# Editing a minibinder against 6-pyruvoyl tetrahydropterin synthase

The target was 6-pyruvoyl tetrahydropterin synthase from unclassified Candidatus Altiarchaeales.

Target sequence: MKIEIHNMEFSAAHFLIEHDKCSRMHGHNWRLSVVGEGEIDKNGFVMDFSEFKRVVRGVVVKYDRRILIPTENEQIKIKEIDSELELSVGDKSYVFPKRDCLLLPLSNVTCEELAVLFWNEIRNKLGRVFESMEVLIEEKKGQGARYKKMVRGI

Starting binder sequence: GVTIEAADYTRDELLELLRRHEDRPVTLRSARGRTTFIEEGSPELYQQIVDAYARAYDDGDPLRIR

Predicted structure:
Amino acid sequence: MKIEIHNMEFSAAHFLIEHDKCSRMHGHNWRLSVVGEGEIDKNGFVMDFSEFKRVVRGVVVKYDRRILIPTENEQIKIKEIDSELELSVGDKSYVFPKRDCLLLPLSNVTCEELAVLFWNEIRNKLGRVFESMEVLIEEKKGQGARYKKMVRGI
Amino acid sequence: GVTIEAADYTRDELLELLRRHEDRPVTLRSARGRTTFIEEGSPELYQQIVDAYARAYDDGDPLRIR
């Protein structure tokens, strides 16, 4: 049995490394959708929707109104000066207030890499509720990446 | 500078190690072979980087993915 939460939105800016047109700083209204699959319990539930929505919203809120910074990329050098981050990206540089940035364990802030990251973050908070889970990240309606993986016991 | 293999350490060990090298550039390599280059860091920046890893990994140890 599958249960779903759709269109959890956040507004964030990013840039793409190794991309001609998207290498400039720009923003999207990103959309997250999550599908969980599992057995119906003795009370007729896979999971309580209020709890499912609370967990997903708790992850999404951290990304809202942020500049998303990929930290696992050798083309990016990070320098912190007081309350600011200086980022060197090839022959470009940026200086932002530190509180406006969200540092991510990614090499590039693509829909594909975000989908994997959101899957892991949500799974870590939900634990073993589902047999499998799927995440869809869209940078705009109809343009995004899906990531599905089996949830194994821990 | 110093190169640190993140997979060799727990979260607390990595934080302590990064703080000891605050006075120099750090190259941090993930278990996947990806590189984070910190030209100048701080205890707060190190905490943020390690916390980001912790949010992404299965066993609650951001640097020991198997």
């Amino acid at each position: 049995m599958k249960i779903e939460i759709h269109n959890m939105e956040f507004s964030a800016a990013h840039f793409l490394i190794e991309h001609d047109k998207c290498s400039r700083m720009h923003g999207h209204n990103w959309r997250l959708s999550v599908v969980g699959e599992g057995e119906i319990d003795k009370n007729g539930f896979v999971m309580d929707f209020s709890e499912f929505k609370r967990v997903v919203r708790g992850v999404v809120v951290k990304y809202d109104r942020r500049i998303l910074i990929p930290t696992e990329n050798e083309q990016i050098k990070i320098k912190e000066i007081d309350s600011e981050l200086e980022l060197s990206v090839g022959d470009k540089s940026y200086v932002f207030p530190k509180r406006d940035c969200l540092l991510l364990p990614l090499s590039n802030v693509t829909c594909e890499e975000l989908a994997v990251l959101f899957w892991n973050e949500i799974r870590n908070k939900l634990g073993r509720v589902f047999e499998s889970m799927e995440v869809l990240i869209e940078e705009k309606k109809g343009q995004g990446a899906r990531y599905k993986k089996m949830v194994r016991g821990i | 500078g110093v190169t640190i293999e993140a997979a060799d350490y727990t979260r607390d060990e990595l934080l302590e190690l990064l703080r000891r090298h605050e006075d120099r550039p750090v190259t941090l390599r993930s278990a996947r072979g990806r590189t984070t280059f910190i030209e100048e860091g701080s205890p707060e920046l190190y905490q943020q980087i390690v916390d980001a890893y912790a949010r992404a990994y299965d066993d609650g140890d951001p640097l020991r993915i198997r």

Every structure and binding outcome described here was predicted by computation, and none was measured.

## Design 1: R to Y at position 34

The first edit replaced R34, in the binder's third strand, with tyrosine. The starting design could not be placed reliably on the target, so the arginine had no contacts to speak of. Predicted binding was reduced. The variant had no dependable placement either, leaving the result unexplained, and the starting design remained the template for further edits.

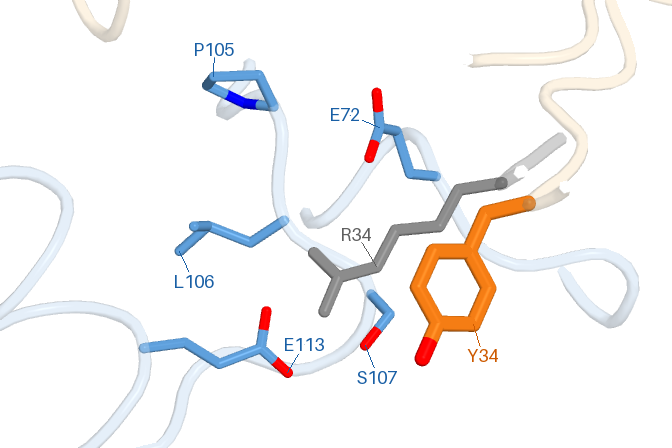
R to Y at position 34, with the old side chain in gray, the new one in orange, and target E72, P105, L106, S107 and E113 in blue. Only one of the repeated predictions is pictured each time, with dashes for its possible hydrogen bonds; a bond that most other predictions lack is treated as absent in the text.

## Design 2: L to R at position 45

L45, in the binder's second helix and likewise without assignable contacts, became arginine. This design came out behind in the prediction and was dropped. It too lacked a settled position on the target, so no particular interaction could be blamed.

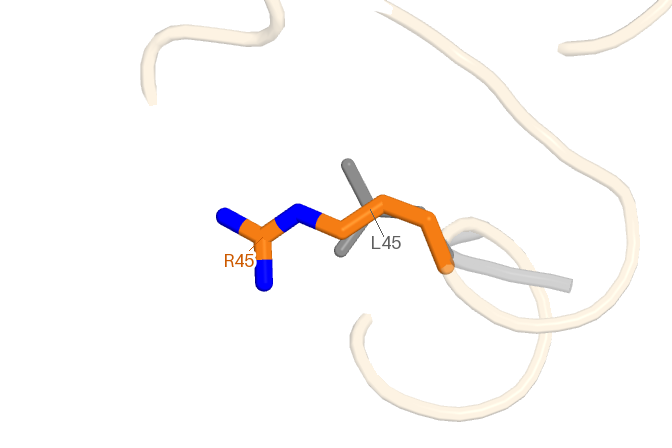
L to R at position 45, with the old binder laid onto the new pose and no target residue near enough to draw.

## Design 3: E to K at position 40

This edit reversed the charge of E40, a binder loop residue with no established partner. Predicted binding was improved, and the design became the template.

The binder now docked in a defined way. The backbone of K40 hydrogen-bonded to the backbones of target I78 and E80, and the residue lay against target K79. Backbone bonds do not require lysine, so the benefit may have come from removing a negative charge near the acidic target E80.

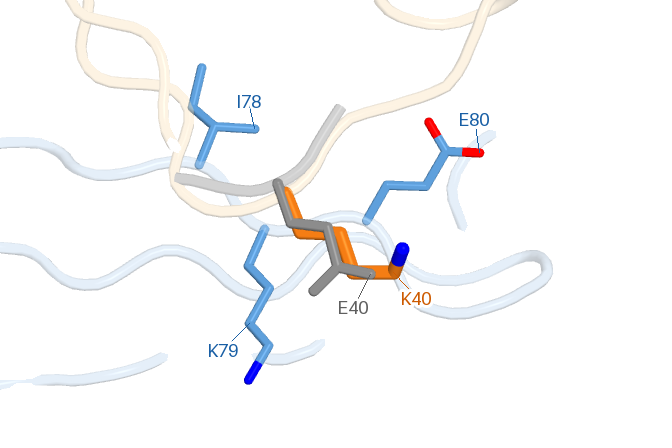
E to K at position 40, shown with target I78, K79 and E80.

## Design 4: F to V at position 37

F37, in the binder's third strand, rested against target E74 and K77 and shared a backbone hydrogen bond with target I78. With valine in its place, the design was expected to be a stronger binder, and the edit was kept.

V37 retained the bond and the K77 contact but no longer reached E74. Binder T35 now met target E74 instead, and binder E39 moved from target K79 to K77. Valine branches at its beta carbon and favors an extended backbone, which plausibly suited a strand pairing with the target.

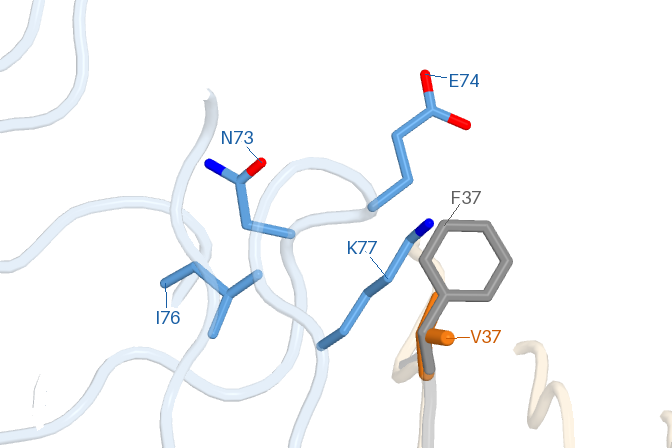
F to V at position 37, beside target N73, E74, I76 and K77.

## Design 5: A to K at position 54

A54, in the binder's second helix, only grazed target N124 and was exchanged for lysine. Predicted binding was essentially unchanged, so the template stood. K54 made the same faint contact, suggesting that its added length and charge found no partner.

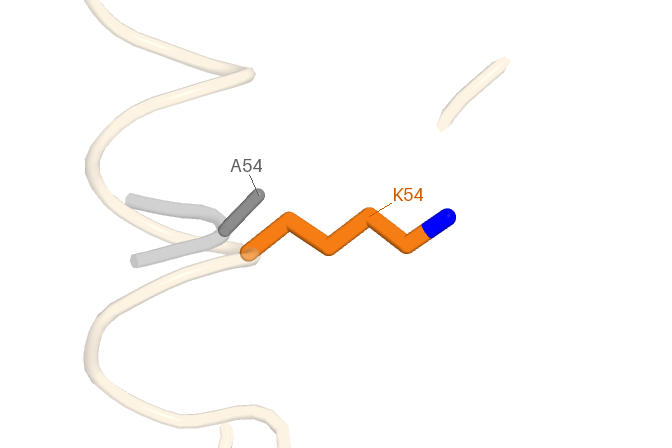
A to K at position 54, with no target residue close enough to be drawn.

## Design 6: A to I at position 52

On the same helix, binder A52 sat against target P105 and was enlarged to isoleucine. The prediction put this design about level with the template, and alanine stayed.

I52 touched target L103, L104 and P105, and the binder shifted. Its V37, Q48 and I49 gained contacts with target E74, L103 and T71, respectively. Meanwhile its R55 lost a hydrogen bond to the backbone of target L103, and its A56 left target P105. The gains and losses may have cancelled.

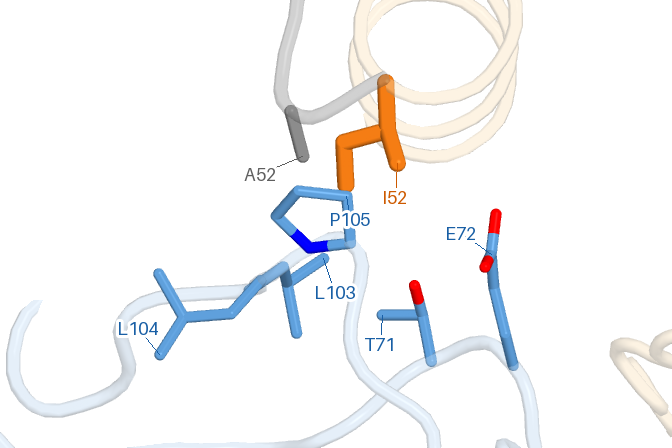
A to I at position 52, shown with target T71, E72, L103, L104 and P105.

## Design 7: G to L at position 60

Binder G60, a loop residue with no consistent target contact, became leucine. By the model, the design was about as likely to bind as before, and it was not adopted. L60 also stayed clear of the target, so the extra hydrophobic surface apparently had nothing there to cover.

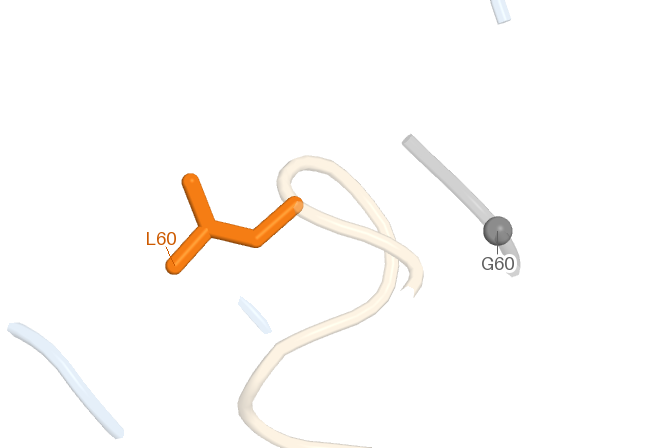
G to L at position 60, with the old binder laid onto the new pose and no target residue within drawing distance.

## Design 8: G to H at position 41

G41, in the loop after the binder's third strand, lightly brushed target E80 and was replaced by histidine. The design came out far behind in the prediction and was discarded.

The binder no longer had a reliable placement. Glycine takes little room and permits unusual backbone angles, so a bulky ring may have crowded or reshaped the loop just beside the backbone bonds of binder K40.

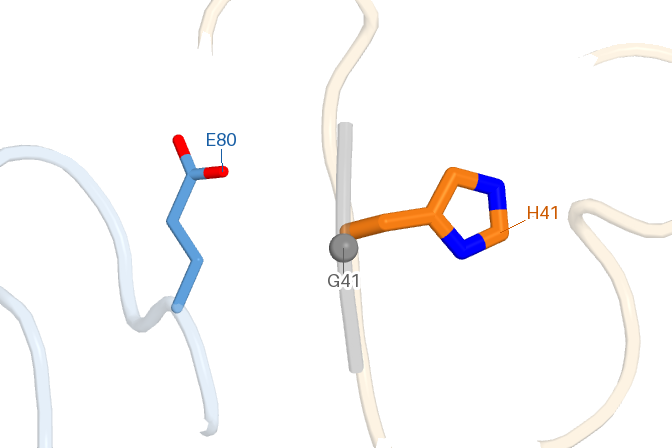
G to H at position 41, next to target E80.

## Design 9: S to Y at position 30

S30, in the binder's second strand, was only just in contact with target E72. Changing it to tyrosine made the design more likely to bind, by the model, and this became the template.

Y30 lay against target E72, which also gained a salt bridge from binder R34. The ring may have helped hold the glutamate in position. Elsewhere, binder T35 lost its packing with target E74. Binder R55 gave up contacts with target L103 and E121, gained a backbone hydrogen bond to target N124, and approached the like-charged target K62. With so much moving, the E72 explanation remained an inference.

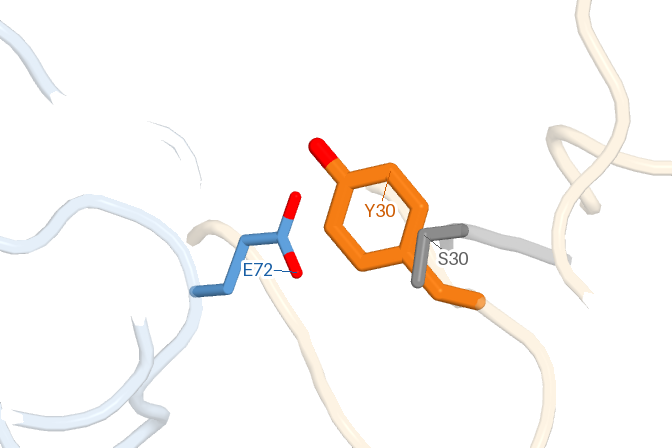
S to Y at position 30, beside target E72.

## Design 10: L to R at position 45

Arginine was tried again at binder position 45, where the leucine now nestled against target E80. Predicted binding was sharply reduced, and leucine was retained.

No dependable docking survived. Arginine might seem a natural partner for glutamate, but the hydrophobic target residues I78, L85 and L103 also lay nearby. Burying a charge among them probably cost more than a salt bridge could repay.

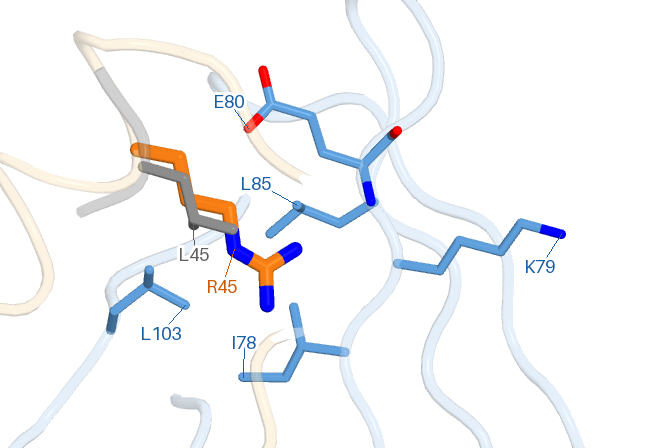
L to R at position 45, with the variant laid onto the earlier pose among target I78, K79, E80, L85 and L103.

## Design 11: T to N at position 36

T36, in the binder's third strand, leaned on target T71 and hydrogen-bonded to its backbone. With asparagine there, the design was expected to be a much weaker binder and was set aside.

N36 still touched T71, but the hydrogen bond was gone. Asparagine carries its polar atoms farther from the backbone than threonine does, so it probably could not reproduce the geometry of the hydroxyl.

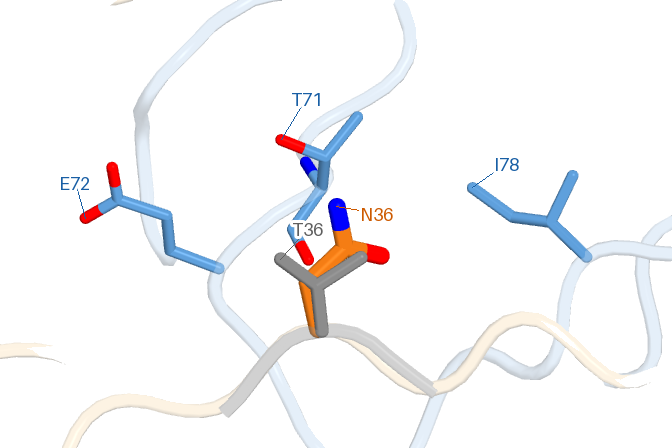
T to N at position 36, shown with target T71, E72 and I78.

## Design 12: T to S at position 36 and G to A at position 41

Two edits came together. Binder T36, which touched and hydrogen-bonded to target T71, became serine, while binder G41, at the fringe of target E80, became alanine. The pair came out ahead in the prediction, and both were carried forward.

S36 kept the hydrogen bond without the packing, the reverse of asparagine, which suggested that the bond mattered more. A41 still only skimmed E80, and its methyl group apparently fitted where histidine had not. Binder T35 regained target E74, binder E39 formed a salt bridge with target K79, and binder S42 added a backbone hydrogen bond to target E80. Binder K40 lost its contact with target K79, and binder E44 its salt bridge with target K98. Neither edit was tested alone, so neither could take the credit.

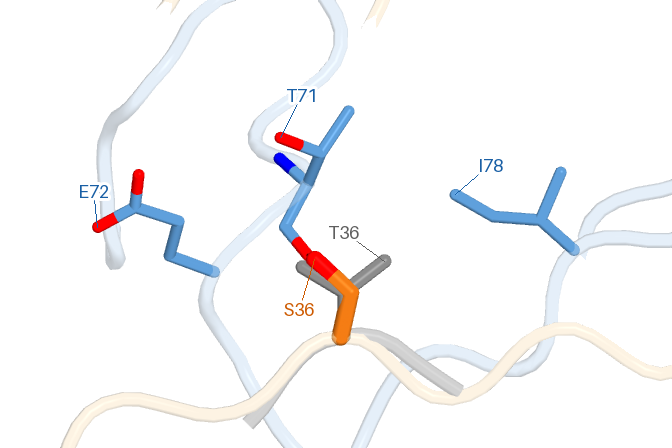
T to S at position 36, shown with target T71, E72 and I78.

## Design 13: L to F at position 45

Binder L45, by now tucked against target E80, L85 and L103, was changed to phenylalanine. The model judged this design less likely to bind, and the template kept its leucine.

F45 held all three contacts and added target I78, while binder Y57 reached target P105. However, binder I49 lost target L103. The rigid ring may have disturbed how the helix sat, implying that shape counted here as well as hydrophobicity.

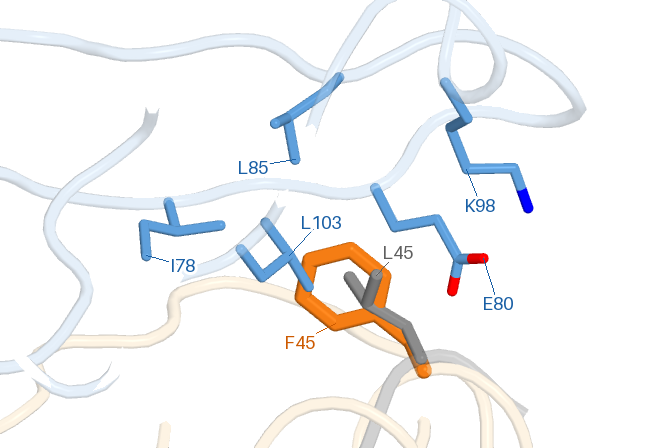
L to F at position 45, among target I78, E80, L85, K98 and L103.

## Design 14: D to K at position 58

D58, a binder loop residue in marginal contact with target N124, became lysine. Predicted binding hardly moved, and the edit was not kept. K58 only grazed target R123 and N124, perhaps too loosely for its charge to matter. A new salt bridge between binder R55 and target E121 brought no evident advantage.

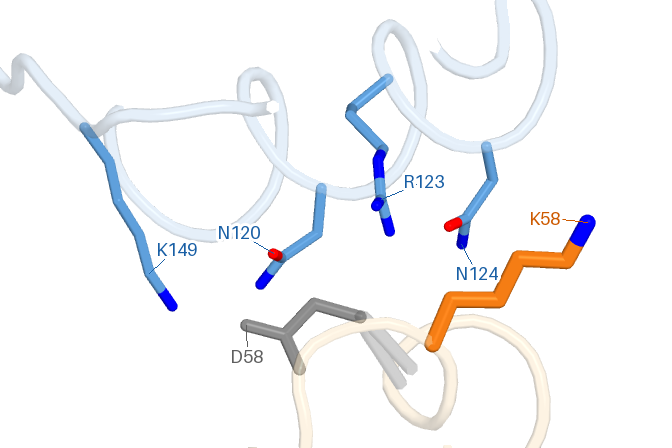
D to K at position 58, near target N120, R123, N124 and K149.

## Design 15: S to Q at position 42

The binder's loop residue S42 hydrogen-bonded to target E80 through both its backbone and its side chain. Replacing it with glutamine left the design far less likely to bind, by the model, so serine stayed.

The variant could not be docked with any certainty. Serine's short reach probably let its hydroxyl and backbone grip the same glutamate, an arrangement that the longer glutamine would struggle to copy.

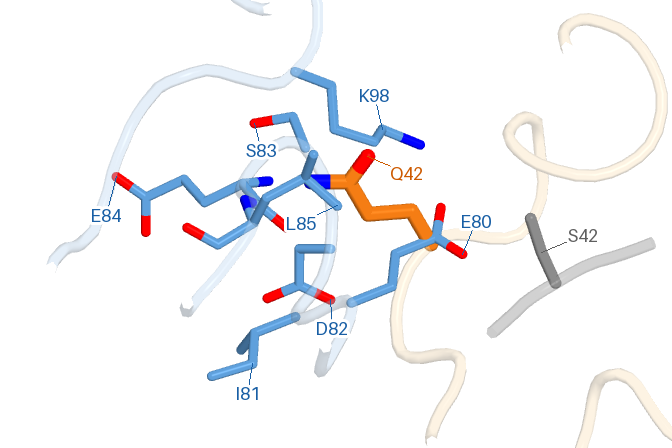
S to Q at position 42, with the variant laid onto the earlier pose beside target E80 through L85 and K98.

## Design 16: R to E at position 55

R55, in the binder's second helix, made a backbone hydrogen bond to target N124 and was switched to glutamate. The design finished roughly even in the prediction, leaving the template as it was. E55 made the same bond, and reliance on the backbone likely explained why either charge was tolerated.

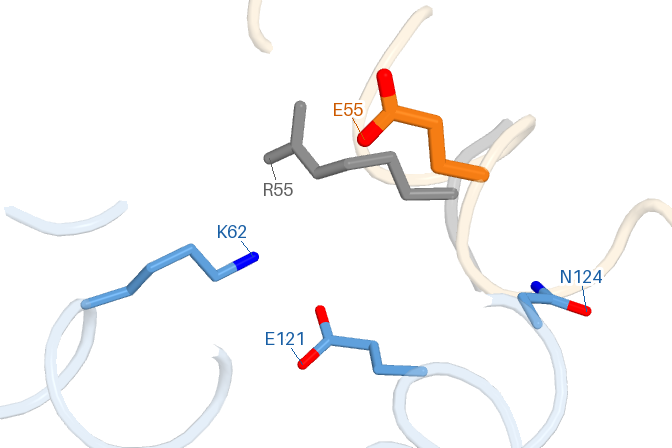
R to E at position 55, shown with target K62, E121 and N124.

## Design 17: A to V at position 56

The binder's neighboring A56, in faint contact with target P105, L117 and N120, became valine. Predicted binding was about the same, and the edit was left behind.

V56 fitted against target L117, N120 and E121. Binder Y53 gained target E72, and binder Y57 both touched target P105 and hydrogen-bonded to its backbone. The contacts did not explain why these additions failed to help.

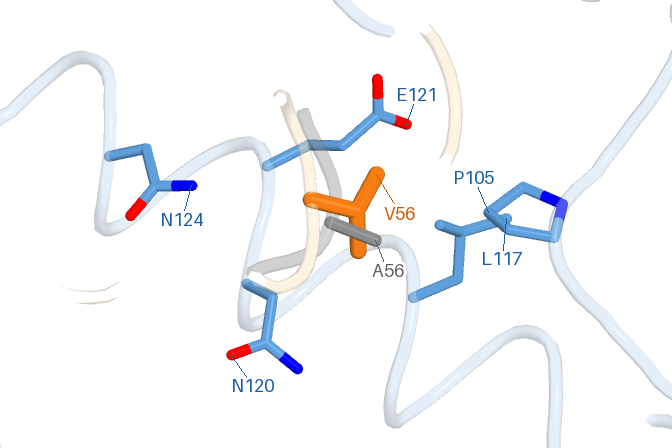
A to V at position 56, near target P105, L117, N120, E121 and N124.

## Design 18: L to F at position 63

L63, in a loop near the binder's C terminus, had no lasting contact with the target and was replaced by phenylalanine. The design was expected to be a stronger binder, and the edit was kept.

F63 did not consistently touch the target either, so its contacts offered no explanation. An indirect effect on the binder's own fold was one possibility.

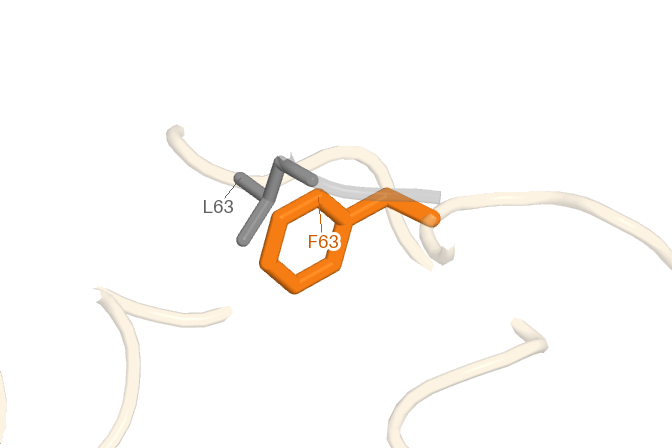
L to F at position 63, with the old binder laid onto the new pose and no target residue near enough to draw.

## The final design

Design 18 was the best overall, with a confidently modelled interface and predicted binding far better than at the start. It carried S to Y at position 30, T to S at 36, F to V at 37, E to K at 40, G to A at 41 and L to F at 63.

Final binder sequence: GVTIEAADYTRDELLELLRRHEDRPVTLRYARGRTSVIEKASPELYQQIVDAYARAYDDGDPFRIR

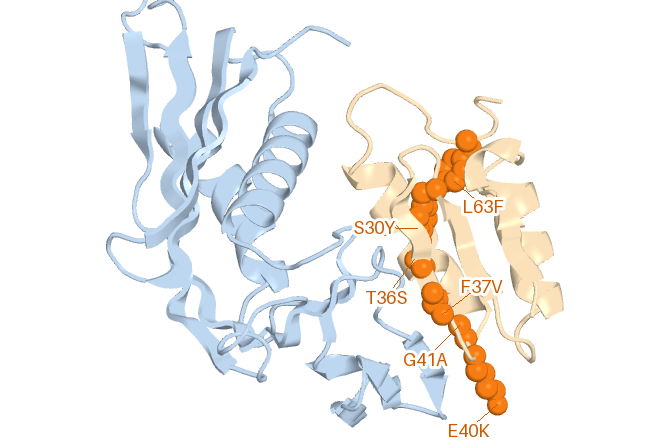
The whole final complex, with the target in pale blue, the binder in pale orange and the side chains that differ from the start as orange spheres.

## What this target wants from a binder

The predictions favored a binder strand and loop running along target T71 to E80, fastened by backbone hydrogen bonds from binder positions 35, 37, 39, 40 and 42. Within that stretch they preferred short hydroxyl side chains at 36 and 42, valine over phenylalanine at 37, lysine over glutamate at 40, and a small residue at 41.

In the favored design, binder Y30 lay against target E72, while binder R34 formed salt bridges with target E72 and E113. The binder's second helix supplied aliphatic side chains, with L45 on target L85 and L103, I49 on target L103, and A52 and A56 on target P105. Phenylalanine at binder position 63 was also preferred, for unclear reasons.

The edits tried at binder positions 52, 54, 55, 56, 58 and 60 made little predicted difference, although D58 paired with target K149 in the final model. The choices to avoid, by the predictions, were amides in place of the hydroxyls at 36 and 42, a bulky residue such as histidine at 41, and arginine or, less severely, phenylalanine at 45.